Client: What is the target, and where is its site?

Consultant: It is the ATP-binding protein of a multidrug ABC transporter. The site is a stretch of helices and loops, with hydrophobic side chains flanked by charged ones.

Client: The target sequence is: MRTSPAPRTAPPAGATGSPAVDVAGVRKGFGRGERRVRAVDGVSLRVQRGEVVALLGPNGAGKTTLLDMVLGFTDPDDGTVRTLGAAPRESVRAGRIGAVLQTGGLLDDLSVRETVAMVATLHRDHLAVDEALERAGAAGFARRKVSKCSGGEQQRLRFALALLPEPDLLVLDEPTAGMDVGARREFWAAMHAEAERGRTVVFATHYLDEAEEFAARTVVLKGGRVVADAPTAQVQALAGHRVVSFRWDGPGPVVVPGATPLEPAGGRTRLTGPDTDAIARQLLATPGASELEITHAGLEEAFLGLTAD

The starting design, a 68-residue minibinder, is: SIWEWLPIIYIQGGRKNGLSEKRQKAFYEILKVEQTNLSKEEKRKKIDEITEEHEEDLKDKLDEIFGN

Modelled complex:
């Protein structure tokens, strides 16, 4: 009998050495007594080098807290976190992790170029300033003062800063919040180009379309727990289902061929399936079914029905 | 040394309470060094001097960032 010739979690391409992110059984709470919140409640997550992973979920699902632990900004109450084979703070100190977070201070009276140039001097090795600006899509406003930049332009500046040390791992926490659709797509295209250069990327979003377009793998958080971790196409297929909801006054449970029950909501019975039009036609012909609605399942809603998958 | 943390102090220092006037001063001094025609090695030596001069304030911020 052969022993395992390769690690179980190693992907065929892009895997070298230790995982880029290795989160094992972590828990993290804040506050005490009645106000205690368990922001992360038993999360395990392994990201291989070269992967692009979306961390998807609503606000409050634990995304920011988990990424803060990956960056070493907060310690877990239980479990372990390693990045790039080391403690997170060691990887950050070495310039191996770049981050674009939702906020962060910038000196208002410096130009974009002055900001990048100043931060570049703080790194032992760094991209040329103009190259960092170009890769981040900030070259066109390089001479503009930070105080005159939009929120989206400031986020491109932050991306340029993150790229300076040529990190192995990029961590982005909803970096496009507040941008229009075009600006968001341009930002993500620049991020995707960095992933194509071989960087590992973990990004948090609550927009499924960003995960669909830019991540090969999607990890869904709800209530501080991982409720799905699958190829993005699989997550997309689940979220694309339509839901038929209706009031049910019939005897016993409703049975419709081709339909899968979902958790009831608001006193309504809910079914899904590949042909919601056929489900709806049958329900309209069924005594006891009334007030029928067909809607698209939200990603959160789809995963409530598939927590056992 | 505190110098290895300077990029994170700059970037994260404004996340919650902004950069204090004292921390801004250190980074303005670093900017002035960057703008000189000094060699990379000479610039690094001057940045070390600035970091030592502002060490207490920079360490306080680092502790805040990492929850100490």
């Amino acid at each position: 009998m052969r022993t395992s010739p390769a690690p179980r979690t190693a992907p065929p391409a892009g895997a070298t050495g230790s995982p880029a992110v290795d989160v094992a059984g972590v828990r993290k709470g804040f506050g005490r007594g009645e106000r205690r919140v368990r922001a992360v409640d038993g999360v395990s997550l392994r990201v291989q080098r070269g992967e692009v992973v979306a961390l998807l979920g609503p606000n409050g699902a634990g995304k920011t807290t988990l990424l803060d632990m990956v960056l070493g900004f907060t310690d877990p109450d239980d479990g372990t976190v390693r990045t790039l084979g080391a403690a997170p703070r060691e990887s950050v100190r070495a310039g191996r992790i770049g981050a674009v977070l939702q906020t962060g201070g910038l000196l208002d009276d410096l130009s974009v170029r002055e900001t990048v140039a100043m931060v570049a001097t703080l790194h032992r090795d760094h991209l040329a300033v103009d190259e960092a600006l170009e890769r981040a899509g900030a070259a066109g406003f390089a001479r503009r003062k930070v105080s005159k930049c939009s929120g989206g332009e400031q986020q491109r500046l932050r991306f340029a800063l993150a790229l300076l040390p040529e990190p192995d791992l990029l961590v982005l926490d909803e970096p496009t919040a507040g941008m229009d659709v075009g600006a968001r797509r341009e930002f993500w295209a620049a991020m995707h180009a960095e992933a194509e250069r071989g960087r590992t990327v973990v990004f948090a979003t609550h927009y499924l379309d960003e995960a669909e377009e830019f991540a090969a793998r999607t990890v869904v958080l709800k209530g501080g727990r991982v409720v799905a971790d699958a190829p993005t196409a699989q997550v997309q297929a689940l979220a694309g289902h339509r839901v038929v909801s209706f009031r049910w006054d019939g005897p016993g449970p409703v049975v419709v061929p081709g339909a899968t029950p979902l958790e009831p909501a608001g006193g309504r019975t809910r079914l899904t399936g590949p042909d919601t039009d056929a489900i709806a036609r049958q329900l309209l012909a069924t005594p006891g079914a009334s007030e029928l609605e067909i809607t698209h399942a939200g990603l959160e809603e789809a995963f409530l029905g598939l927590t056992a998958d | 040394s505190i110098w290895e943390w300077l990029p994170i102090i700059y970037i994260q220092g404004g996340r919650k309470n902004g950069l204090s006037e004292k921390r801004q001063k250190a980074f303005y001094e670093i900017l002035k060094v960057e703008q000189t025609n000094l060699s990379k090695e000479e610039k690094r030596k001057k940045i070390d001097e600035i970091t030592e001069e502002h060490e207490e304030d920079l360490k306080d911020k680092l502790d805040e960032i990492f929850g100490n």

How do they meet?

Consultant: The binder's first helix lies against target V92, M118 and L122, its second runs from L107 to T121, and its third reaches F73 and R124. All structures and binding effects here come from prediction, not measurement. Each design is compared with the incumbent, the best so far.

Client: What happens with E34A and N68T?

Consultant: Predicted binding is greatly reduced, with no reliable pose. Binder E34, in the second helix, rests on target A117 and T121, while the terminal N68 has no lasting contact. Alanine may be too short to cover that patch, but the edits are not tested separately. Neither is kept.

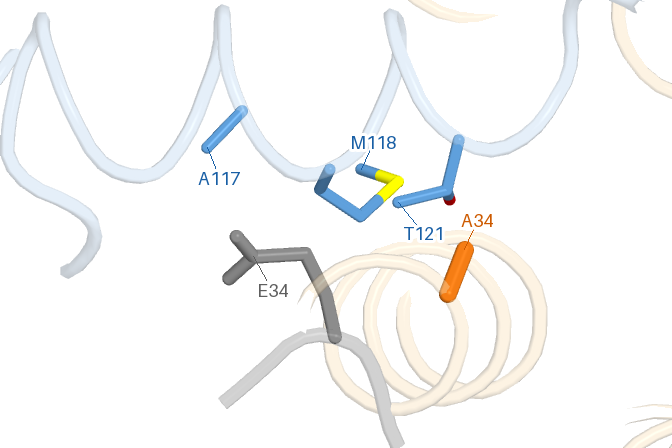
E34A overlaid on the incumbent's pose near A117, M118 and T121, with the old side chain gray, the new one orange and target residues blue. Dashes in these pictures mark polar contacts in a single prediction; some don't hold up in repeat predictions, and the text doesn't count them.

Client: How about R15Q with K40E?

Consultant: The modelled interaction gets much weaker, and the binder's placement becomes uncertain. Its loop residue R15 forms a salt bridge with target D68 and touches L101, while K40 in its third helix hydrogen-bonds to the target's R124 backbone. Glutamine lacks the charge for the former and glutamate cannot donate the latter, so either could matter.

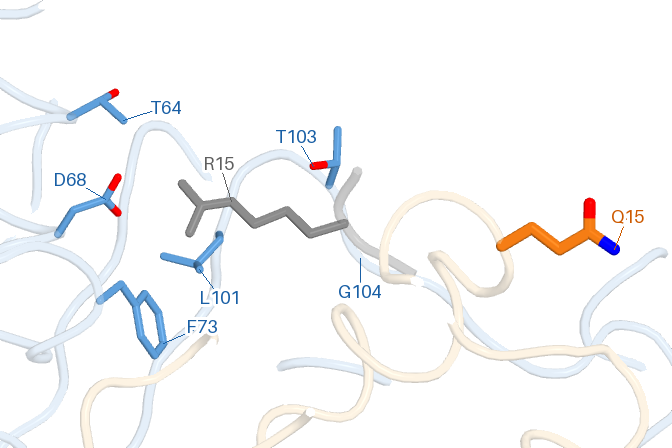
R15Q overlaid on the incumbent's pose, near target D68, F73 and L101.

Client: And R15N with L31P?

Consultant: This is expected to be a far weaker binder, without a dependable pose. Asparagine is short and neutral, a poor partner for target D68. Binder L31 sits against target L110, E114 and M118, and proline there probably disrupts the second helix as well.

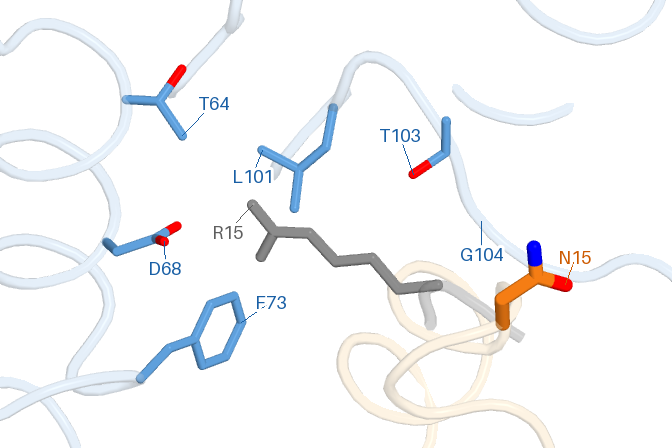
R15N overlaid on the incumbent's pose, beside target D68, L101 and T103.

Client: What do E4L and I30P do?

Consultant: Computed binding goes down sharply, leaving no trustworthy pose. Binder E4, in the first helix, pairs with target R93 through a charge that leucine lacks. Binder I30 covers target M118 and L122, and proline may both uncover them and distort the second helix.

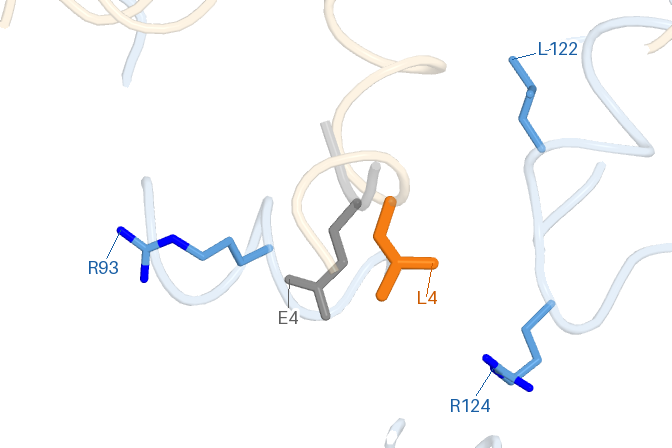
E4L with target R93, L122 and R124.

Client: What about L6Q and P7Y?

Consultant: The pair is predicted to be very damaging, and no clear binding position emerges. Both first-helix residues touch target L122, and binder P7 also meets target H123. Glutamine brings a polar group to a greasy contact, while tyrosine may be too large for proline's space.

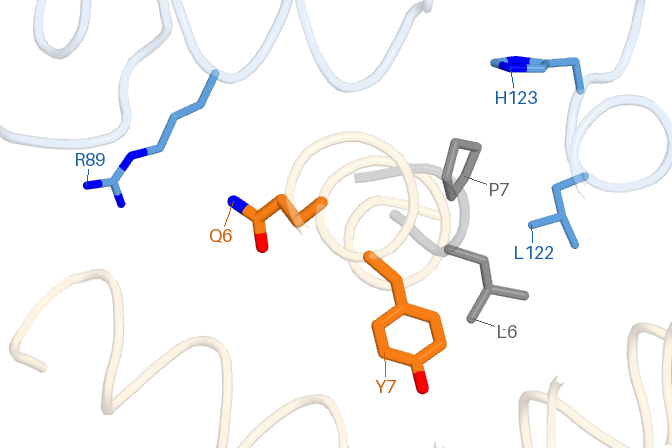
P7Y and L6Q overlaid on the incumbent's pose, with target R89, L122 and H123.

Client: How do L31F and F66L fare?

Consultant: Predicted binding falls steeply, and the pose is unresolved. Binder F66, late in the third helix, lies against target G72, F73 and R89, with a backbone hydrogen bond to R89. Leucine gives up that broad aromatic face, while a ring at binder position 31 may crowd target L110 and M118. The starting design remains the incumbent.

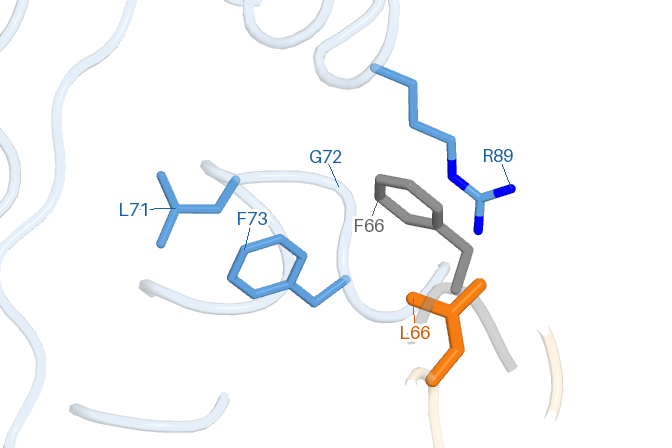
F66L overlaid on the incumbent's pose, near target G72, F73 and R89.

Client: And E4Q with N68L?

Consultant: The modelled interaction gets far weaker, and the binder shifts. Its Q4 only grazes target V92, R93 and H123, losing the R93 salt bridge, and its Y10 leaves target V119. New contacts do not compensate: binder L68 with target R89, W3 with L122, W5 with V92, and R15 with D173. The lost charge is a plausible cause, though not an isolated one.

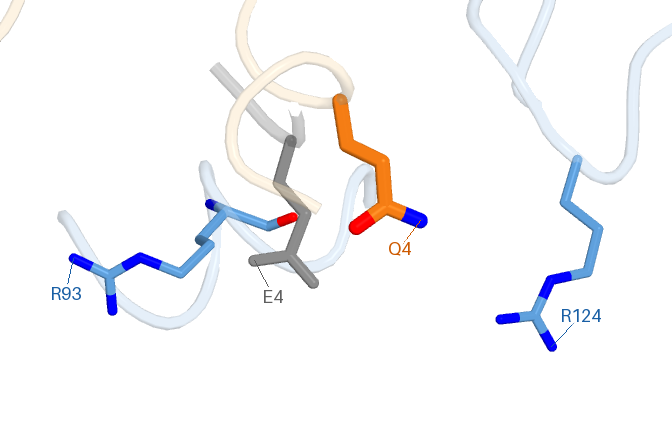
E4Q beside target R93 and R124.

Client: What does Y10F do?

Consultant: Predicted binding is improved. Binder Y10, in the first helix, nestles among target L107, T115, M118 and V119 and hydrogen-bonds to the L107 backbone. Phenylalanine loses that bond but keeps the packing and adds L106. Binder I11 also gains a backbone hydrogen bond with target G105, although binder R44 moves close to the like-charged target R124. This largely hydrophobic pocket seems to prefer a ring without the hydroxyl. The design becomes the incumbent.

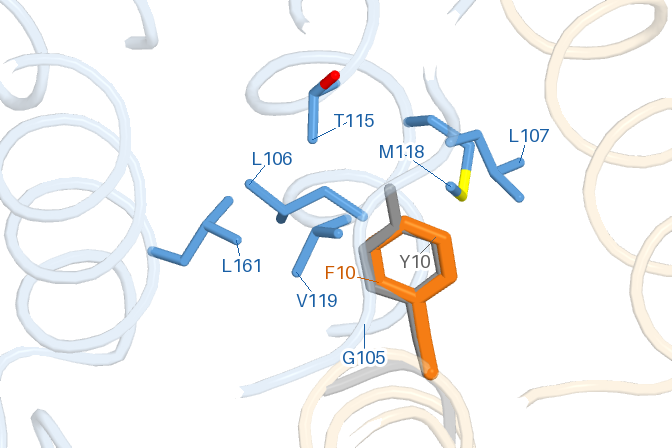
Y10F among target L106, L107, T115, M118 and V119.

Client: What about W3R and I11E on that background?

Consultant: Computed binding goes up, and both first-helix edits are carried forward. Binder W3 only brushes target T121 and L122, whereas arginine donates a hydrogen bond to the L122 backbone. Binder E11 keeps isoleucine's contact with target L161 and its backbone bond to G105. The new hydrogen bond may help, but neither edit can be credited alone.

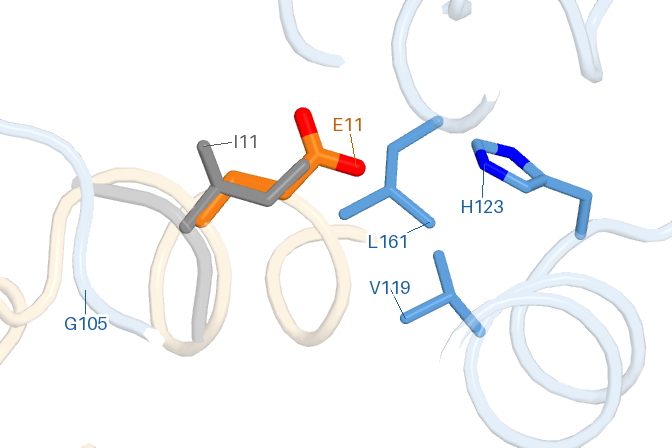
I11E with target G105, V119, H123 and L161.

Client: How about I8V and R15K?

Consultant: These are expected to make a much weaker binder, with no settled pose. Binder I8 touches target V92, and valine has less reach. Binder R15 now leans on target F73 while pairing with D68. Lysine keeps the charge but lacks arginine's length and flat, branched tip, so charge alone may not suffice, though I8V could be responsible.

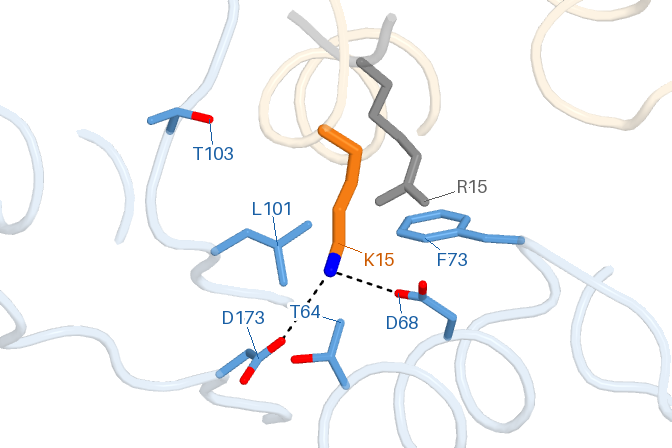
R15K near target D68, F73 and D173.

Client: And P7I with I30V?

Consultant: Predicted binding is heavily reduced, and the pose becomes unreliable. Isoleucine may fit poorly where the binder's compact P7 meets target L122 and H123. Valine at binder position 30 offers less surface to target M118 and L122. Both edits are discarded.

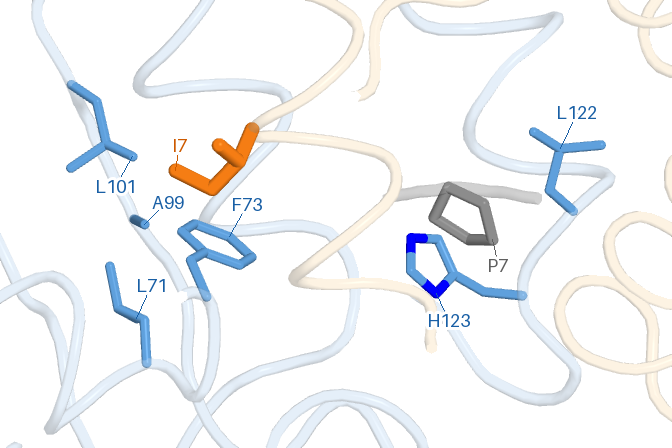
P7I overlaid on the incumbent's pose, near target L101, L122 and H123.

Client: What happens with E4D?

Consultant: It is predicted to be tolerated, with about the same binding, so the incumbent stays. Aspartate is shorter but keeps both the packing and the salt bridge with target R93. Alongside the leucine and glutamine designs, this suggests that charge matters more than length here.

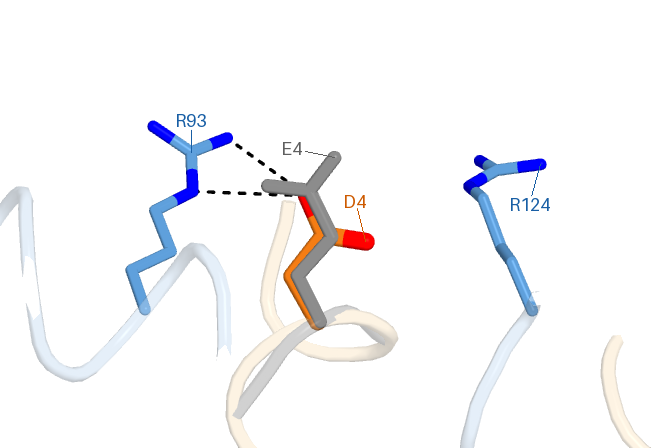
E4D next to target R93 and R124.

Client: And R15Q by itself?

Consultant: Computed binding drops a long way, and no convincing pose remains. This time the loss belongs to a single edit. Binder R15 probably anchors its loop by pairing with target D68 and resting on F73, a role consistent with the asparagine and lysine designs too.

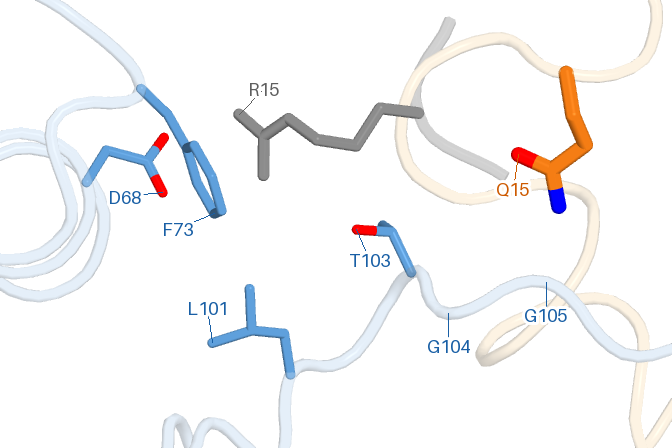
R15Q overlaid on the incumbent's pose, with target D68, F73 and L101.

Client: What do R23Q and Y28K do?

Consultant: The modelled interaction gets stronger, making this the incumbent. Both lie in the binder's second helix, where position 23 has no lasting target contact before or after. Binder Y28 touches target L107, D109 and L110 and hydrogen-bonds to D109. Lysine keeps the leucine contacts and forms a salt bridge with D109. Binder R44 also loses its close like-charge approach to target R124.

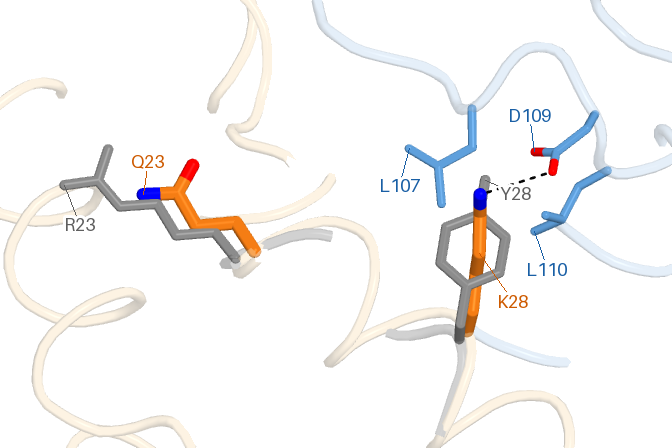
Y28K and R23Q, with target L107, D109 and L110.

Client: What if K28Y restores the tyrosine?

Consultant: Predicted binding is essentially unchanged, and the incumbent keeps K28. Tyrosine recovers its packing and its hydrogen bond to target D109, so either side chain appears to serve. That points toward R23Q for the previous gain, although its contacts offer no explanation.

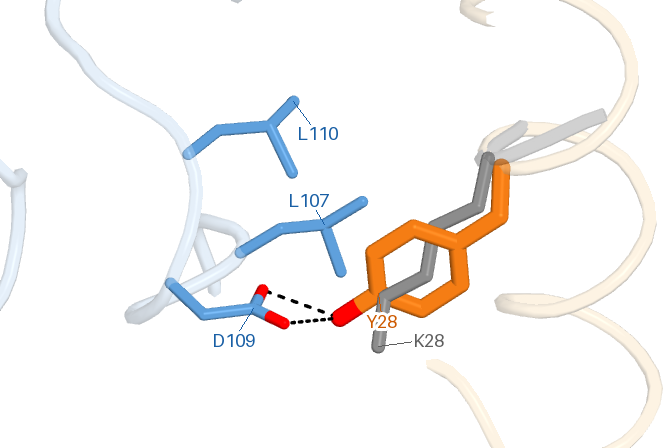
K28Y against target L107, D109 and L110.

Client: How about R3Y with R44E?

Consultant: Computed binding stays about level, and neither edit is adopted. Binder Y3 loses the hydrogen bond to the target's L122 backbone and only skims T121 and L122. In the binder's third helix, R44 touches target R124 and bonds to its backbone, whereas E44 makes no lasting contact. Binder F10 gains target L161. Both arginine bonds look dispensable, unless the changes offset each other.

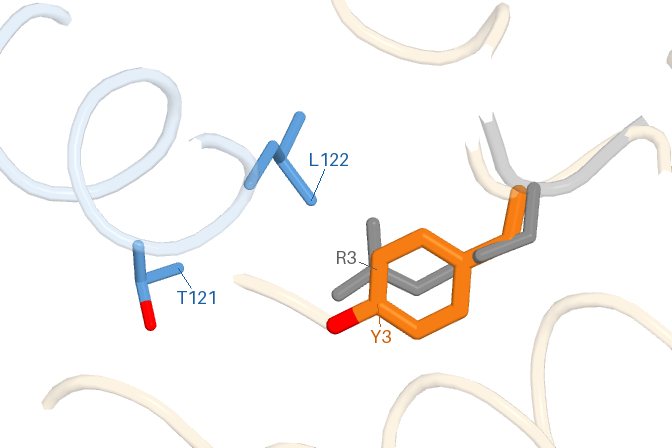
R3Y near target T121 and L122.

Client: Which design is best overall?

Consultant: The one carrying W3R, Y10F, I11E, R23Q and Y28K. It is expected to be a far stronger binder than the start, with a confidently modelled interface.

Its sequence is: SIREWLPIIFEQGGRKNGLSEKQQKAFKEILKVEQTNLSKEEKRKKIDEITEEHEEDLKDKLDEIFGN

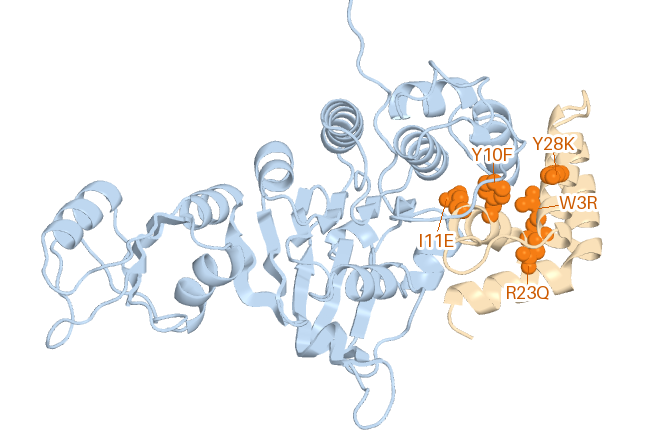
The whole final complex, target pale blue and binder pale orange, with side chains that differ from the start as orange spheres.

Client: What does this target want from a binder?

Consultant: The predictions favor phenylalanine at binder position 10, in the pocket of target L106, L107, M118 and V119, and arginine at 15, facing target D68 and F73. Single edits support both. They also favor an acid of either length at binder position 4 for target R93, and lysine or tyrosine at 28, reaching target D109 while covering the neighboring leucines.

Less certainly, since the evidence comes from paired edits, they favor keeping the binder's nonpolar L6, P7, I8, I30, L31 and F66, along with E34. Binder positions 3 and 44 appear more forgiving. They argue against neutralizing position 4 or 15, putting proline into the second helix, and resizing the side chains that fit against target M118 and L122.